Q: What is the target, and where is the site?

A: It is an HTH LytTR-type domain-containing protein from Eubacteriales. The site consists mostly of strands and loops, where hydrophobic residues lie among acidic and basic ones.

Q: The target sequence is: MRVSVEKISFDCAEQAIIQCYEVNDDVKSIVRFIESTEATLAGYIDERVNRIPLQDILFVEAVDNKTYAYTLKKVYEIKCKLYEFAMQYEDKQFFRCSKSFVINLMKIDNVRPVLNGRFSATMFNGEEVIISRQYVPELKKRLLGERI

The starting minibinder, our initial incumbent, is: RLFETQEDADKAAARLQRAGGEVGRRLARIFRQAYWAYFDDPEFSDEDLEEMIREGLERFRERFPDEGRHLARQFGSSPEAQLEALKALVRAQ

Predicted complex (target, then binder):
């Protein structure tokens, strides 16, 4: 798909138009990404609150009954549980890949096989997140997309 | 294995993560992810647990070579020595 970007005046509403023969999984992923760029959530460092753009989150990790959102620069505590984050954003680019991790599929650098039918996803910050065996088939479907 | 439950492993790793900055965070994640696989999967053996931690340390050294060289200076370049050092660090937390 070719992409072009046009700068417009501030009097005009910004928009994105995707011209495609079919609305396949690739097109749906692009739409979900665009919609996520407007979403933010509250993240905490100590007692200071920050608004974190959803698209900046590489992955979310459950540690010791707390939930952390990782960005390129910082790690924030978020107030929801991992399963709540996964449910709320299941129709976005986020994918629960184990009991303890949700990854942003748009922020994966590479994926490789590891022990016992598991995969390791390397995120753009260099961190590795293990994909539990039960999630591997769905991850492959999400990364390869659906074709016919 | 160092821990009898996933909760104990998570608590020890969380303490290492808080105490160790970025290096501690990365090491704690290696340890924690291996233990989660171990407790989540009855087919995951004690040998598999140790191998996953060892592989994670190898990948850590590849991905973060400056930190890996520091780890090697502190605990030796032997994969076994570094594995035992990580276990000791996590247990001490």

How are changes to the binder judged?

A: Each trial is compared with the incumbent, the best design so far. All structures and outcomes come from a model's predictions, with nothing measured in a laboratory.

Q: What do E43D and E51R do?

A: They are predicted to be harmless. Loop residue Asp43 only brushes target Asn116, and Arg51 in helix 3 rests on target Leu115 as the glutamate does. Binder Glu55 loses its salt bridge to target Arg112. The incumbent stays.

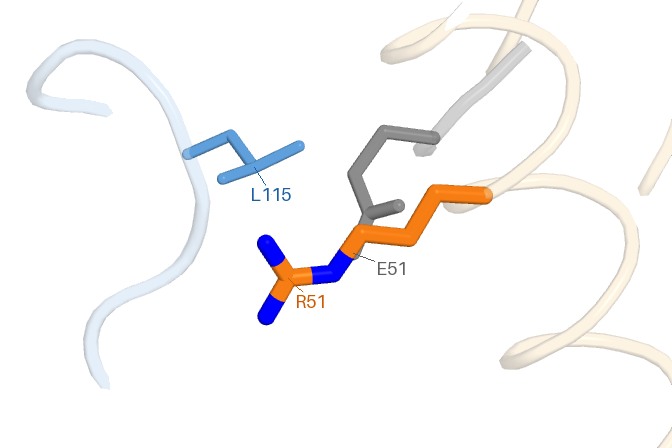
E51R beside target Leu115, with the old side chain gray, the new one orange and target residues blue. Only one of the repeated predictions is pictured each time, with dashes for its possible hydrogen bonds; some don't hold up in repeat predictions, and the text doesn't count them.

Q: And Q17V with R59T?

A: The pair is a predicted loss, with no reliable placement on the target. Gln17 in helix 1 makes little contact, but Arg59 in helix 3 pairs with target Glu128, which threonine cannot do. Either change could be responsible.

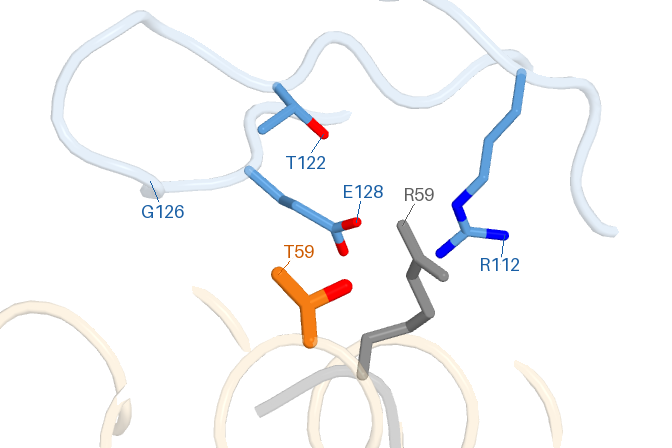
R59T laid onto the earlier pose, near target Arg112 and Glu128.

Q: What about D40S?

A: It is expected to reduce affinity, and the pose becomes uncertain. Asp40 in helix 2 only grazes target Lys99, so contacts explain little, though its negative charge may help there.

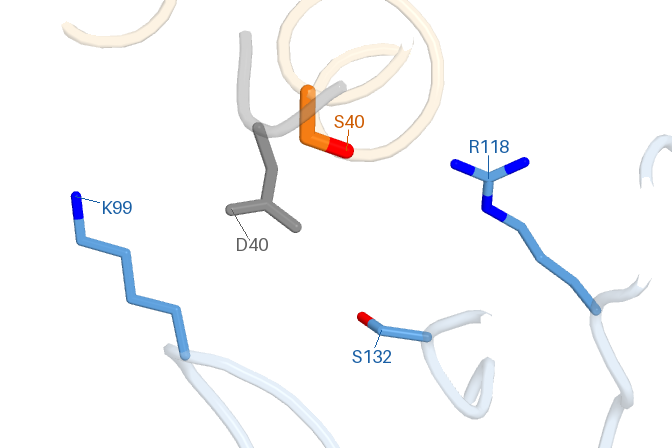
D40S with target Lys99, Arg118 and Ser132.

Q: How do R29G and W36F fare?

A: These helix 2 changes are predicted to be harmful, leaving no dependable pose. Trp36 makes only faint contact, whereas Arg29 bridges target Glu61 and Glu127, hydrogen-bonds to Tyr70 and lies against Phe101. Glycine offers none of that and tends to weaken helices, making it the likelier cause.

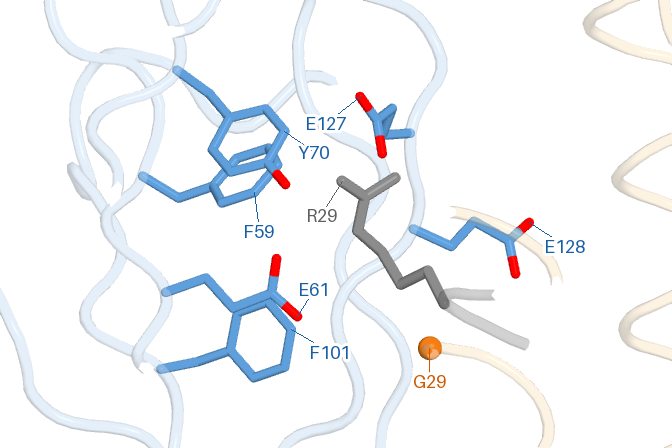
R29G among target Glu61, Tyr70, Phe101 and Glu127.

Q: What does Q17R do?

A: It brings a predicted gain and becomes the incumbent. Glutamine hardly reaches target Val63 and Tyr70, while the longer arginine packs against Val63 and Tyr68 and hydrogen-bonds to Tyr70.

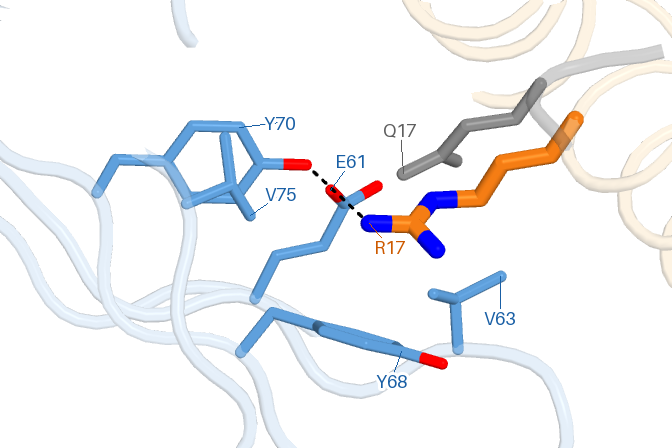
Q17R with target Val63, Tyr68 and Tyr70.

Q: And W36D with G56M?

A: They give a large predicted gain, and both are kept. Asp36 touches target Lys99 as tryptophan does, but with a complementary charge. Met56 in helix 3 reaches target Glu128 and Ile130, where glycine has no steady contact, probably filling a gap. Their shares cannot be separated, and the gain comes despite binder Arg17 losing its tyrosine contacts.

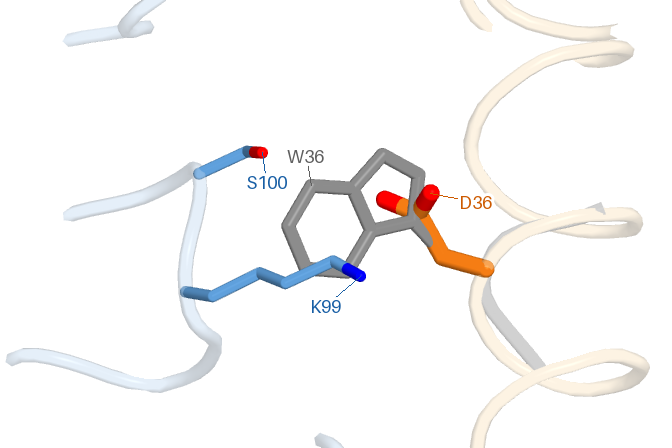
W36D beside target Lys99 and Ser100.

Q: What about R26Y with F64Y?

A: That is a large predicted loss. Tyr26 in helix 2 still touches target Glu127 but forfeits arginine's salt bridge. Loop residue Phe64 lies against target Gly126 and Glu127, whereas tyrosine makes no lasting contact, perhaps because its hydroxyl fits poorly.

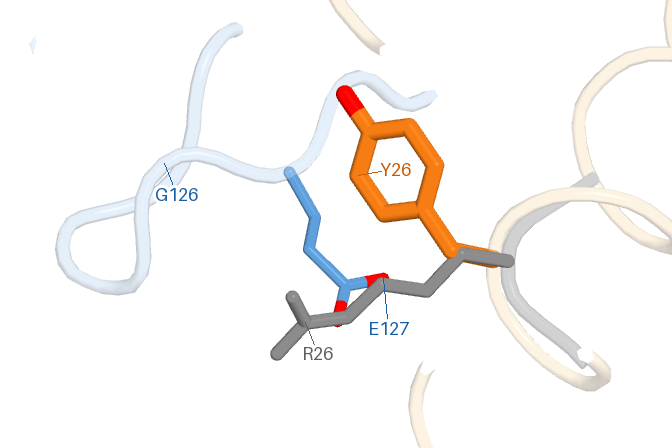
R26Y near target Gly126 and Glu127.

Q: Does R1S matter?

A: It is predicted to be harmless and is not adopted. Neither residue at this end of the binder steadily contacts the target.

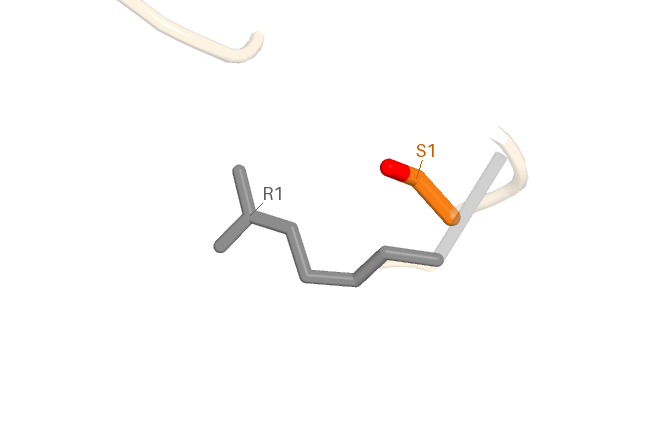
R1S, with no target residue close enough to draw.

Q: How about A14V, R29I and Q33K?

A: Together they are expected to reduce affinity greatly, and no trustworthy pose emerges. Ala14 in helix 1 only skims target Asp64. Isoleucine cannot reproduce Arg29's salt bridges. Gln33 in helix 2 hydrogen-bonds to the backbone of target Glu128 and Ile130, using an amide that both donates and accepts, while lysine only donates. No single change is isolated.

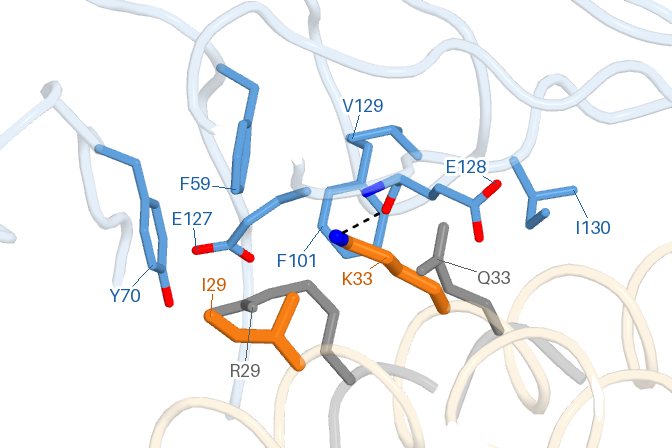
Q33K and R29I near target Phe101, Glu127, Glu128 and Ile130.

Q: And R63E with F64Y?

A: The predicted loss is large. Arg63 in helix 3 pairs with target Asp109, whereas glutamate loses that bridge and just brushes target Gly126. Tyr64 again lacks steady contact, which casts suspicion on it, though it never appears alone.

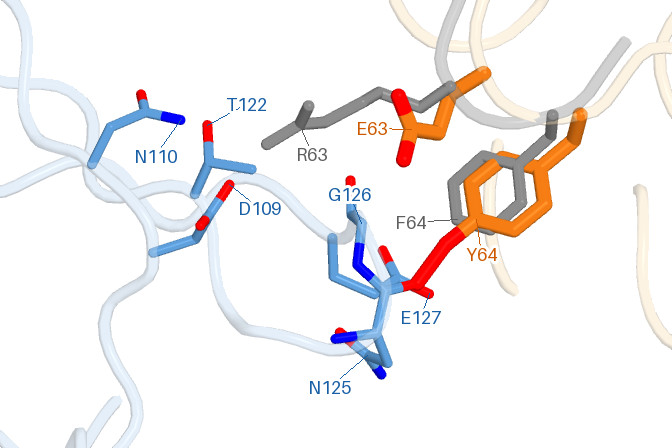
R63E and F64Y near target Asp109, Gly126 and Glu127.

Q: What do A19E and A37E do?

A: They are predicted to be helpful and join the incumbent. Position 19 in helix 1 stays clear of the target. In helix 2, Ala37 merely touches target Arg118, while glutamate adds a salt bridge to it, a hydrogen bond to Ser132 and packing against Ile130. Glu37 is thus the likelier contributor.

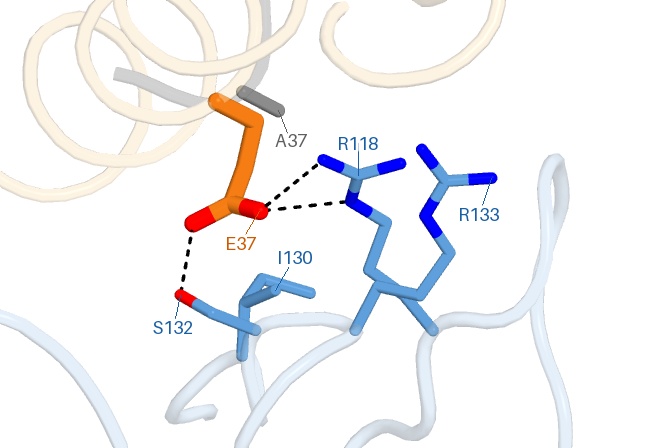
A37E with target Arg118, Ile130 and Ser132.

Q: What about R26A with K87R?

A: They are expected to reduce affinity. Position 87 in helix 5 has no steady target contact either way. Alanine, like tyrosine before it, gives up Arg26's salt bridge to target Glu127, suggesting that the positive charge matters.

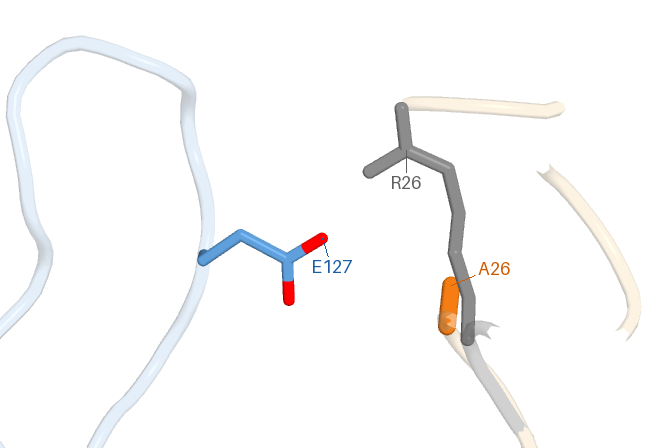
R26A beside target Glu127.

Q: How do F31I, M52L and S77A fare?

A: They are expected to enhance affinity, and all are carried forward. Position 31 in helix 2 and loop position 77 make no steady target contact, and Leu52 in helix 3 touches target Leu115 and Ile130 less than methionine does. The contacts leave this result unexplained.

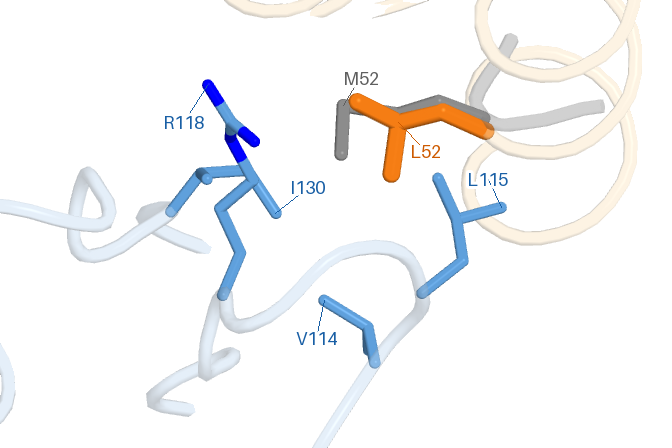
M52L near target Leu115 and Ile130.

Q: And E37S with L52R?

A: They are predicted to be very harmful. Ser37 hydrogen-bonds to target Arg118 but loses the salt bridge and the contacts with Ile130 and Ser132. Arg52 pairs with target Glu128, yet sits close to the like-charged Arg112. Both may contribute.

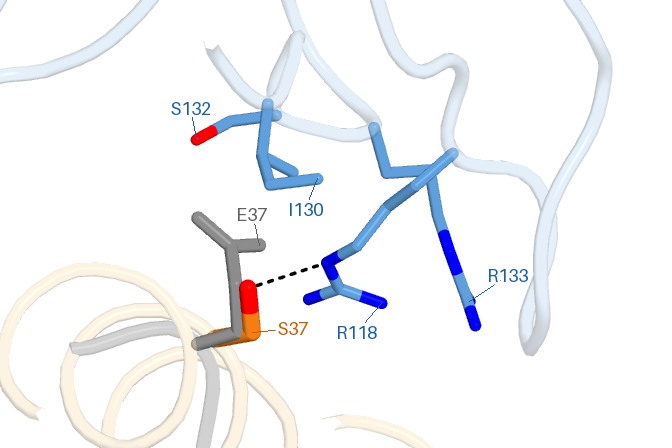
E37S with target Arg118, Ile130 and Ser132.

Q: What does E55R do?

A: It is predicted to be harmless, and the incumbent stays. In helix 3, glutamate grazes target Val114 and Leu115, while arginine settles against Leu115 without evident benefit.

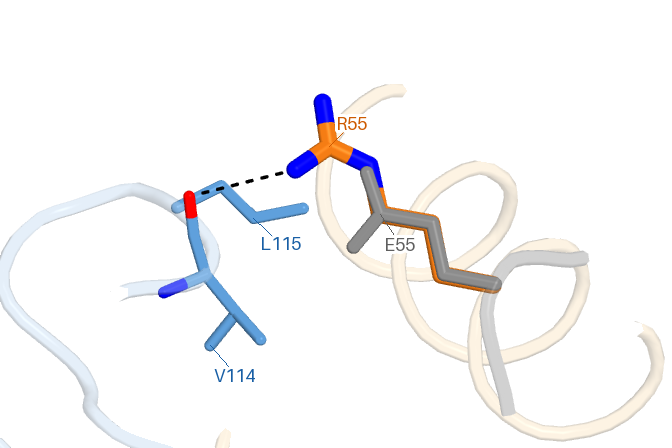
E55R near target Val114 and Leu115.

Q: Which design is best overall?

A: The one carrying Q17R, A19E, F31I, W36D, A37E, M52L, G56M and S77A, a large predicted gain over the start, with a confidently modelled interface.

Its sequence is: RLFETQEDADKAAARLRREGGEVGRRLARIIRQAYDEYFDDPEFSDEDLEELIREMLERFRERFPDEGRHLARQFGASPEAQLEALKALVRAQ

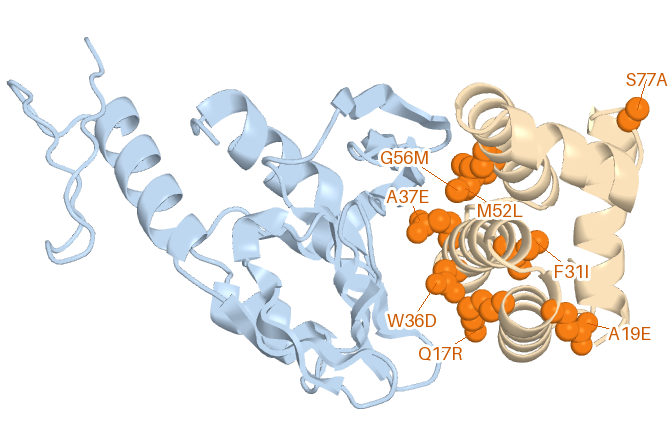
The final complex, target pale blue and binder pale orange, with side chains that differ from the start as orange spheres.

Q: What does this target want from a binder?

A: The predictions favor a helix 2 with two charged ends. Binder Arg26 and Arg29 meet target Glu127, with Arg29 also reaching Glu61. Binder Asp36 and Asp40 meet target Lys99, while binder Glu37 and the adjoining loop's Asp41 meet target Arg118. Between these groups, binder Gln33 hydrogen-bonds to the target backbone.

Around that helix, they favor binder Arg17, which ends up against target Val63 and Asp64, binder Met56 over target Ile130, and binder Arg59 by target Glu128. Binder positions 1, 43, 51 and 55 tolerate the changes tried.

They disfavor removing the positive charge at binder positions 26, 29, 59 or 63, or the negative charge at 37 or 40, as well as introducing Lys33, Arg52 or Tyr64. Among these, only D40S is tried alone, so the other warnings are inferences.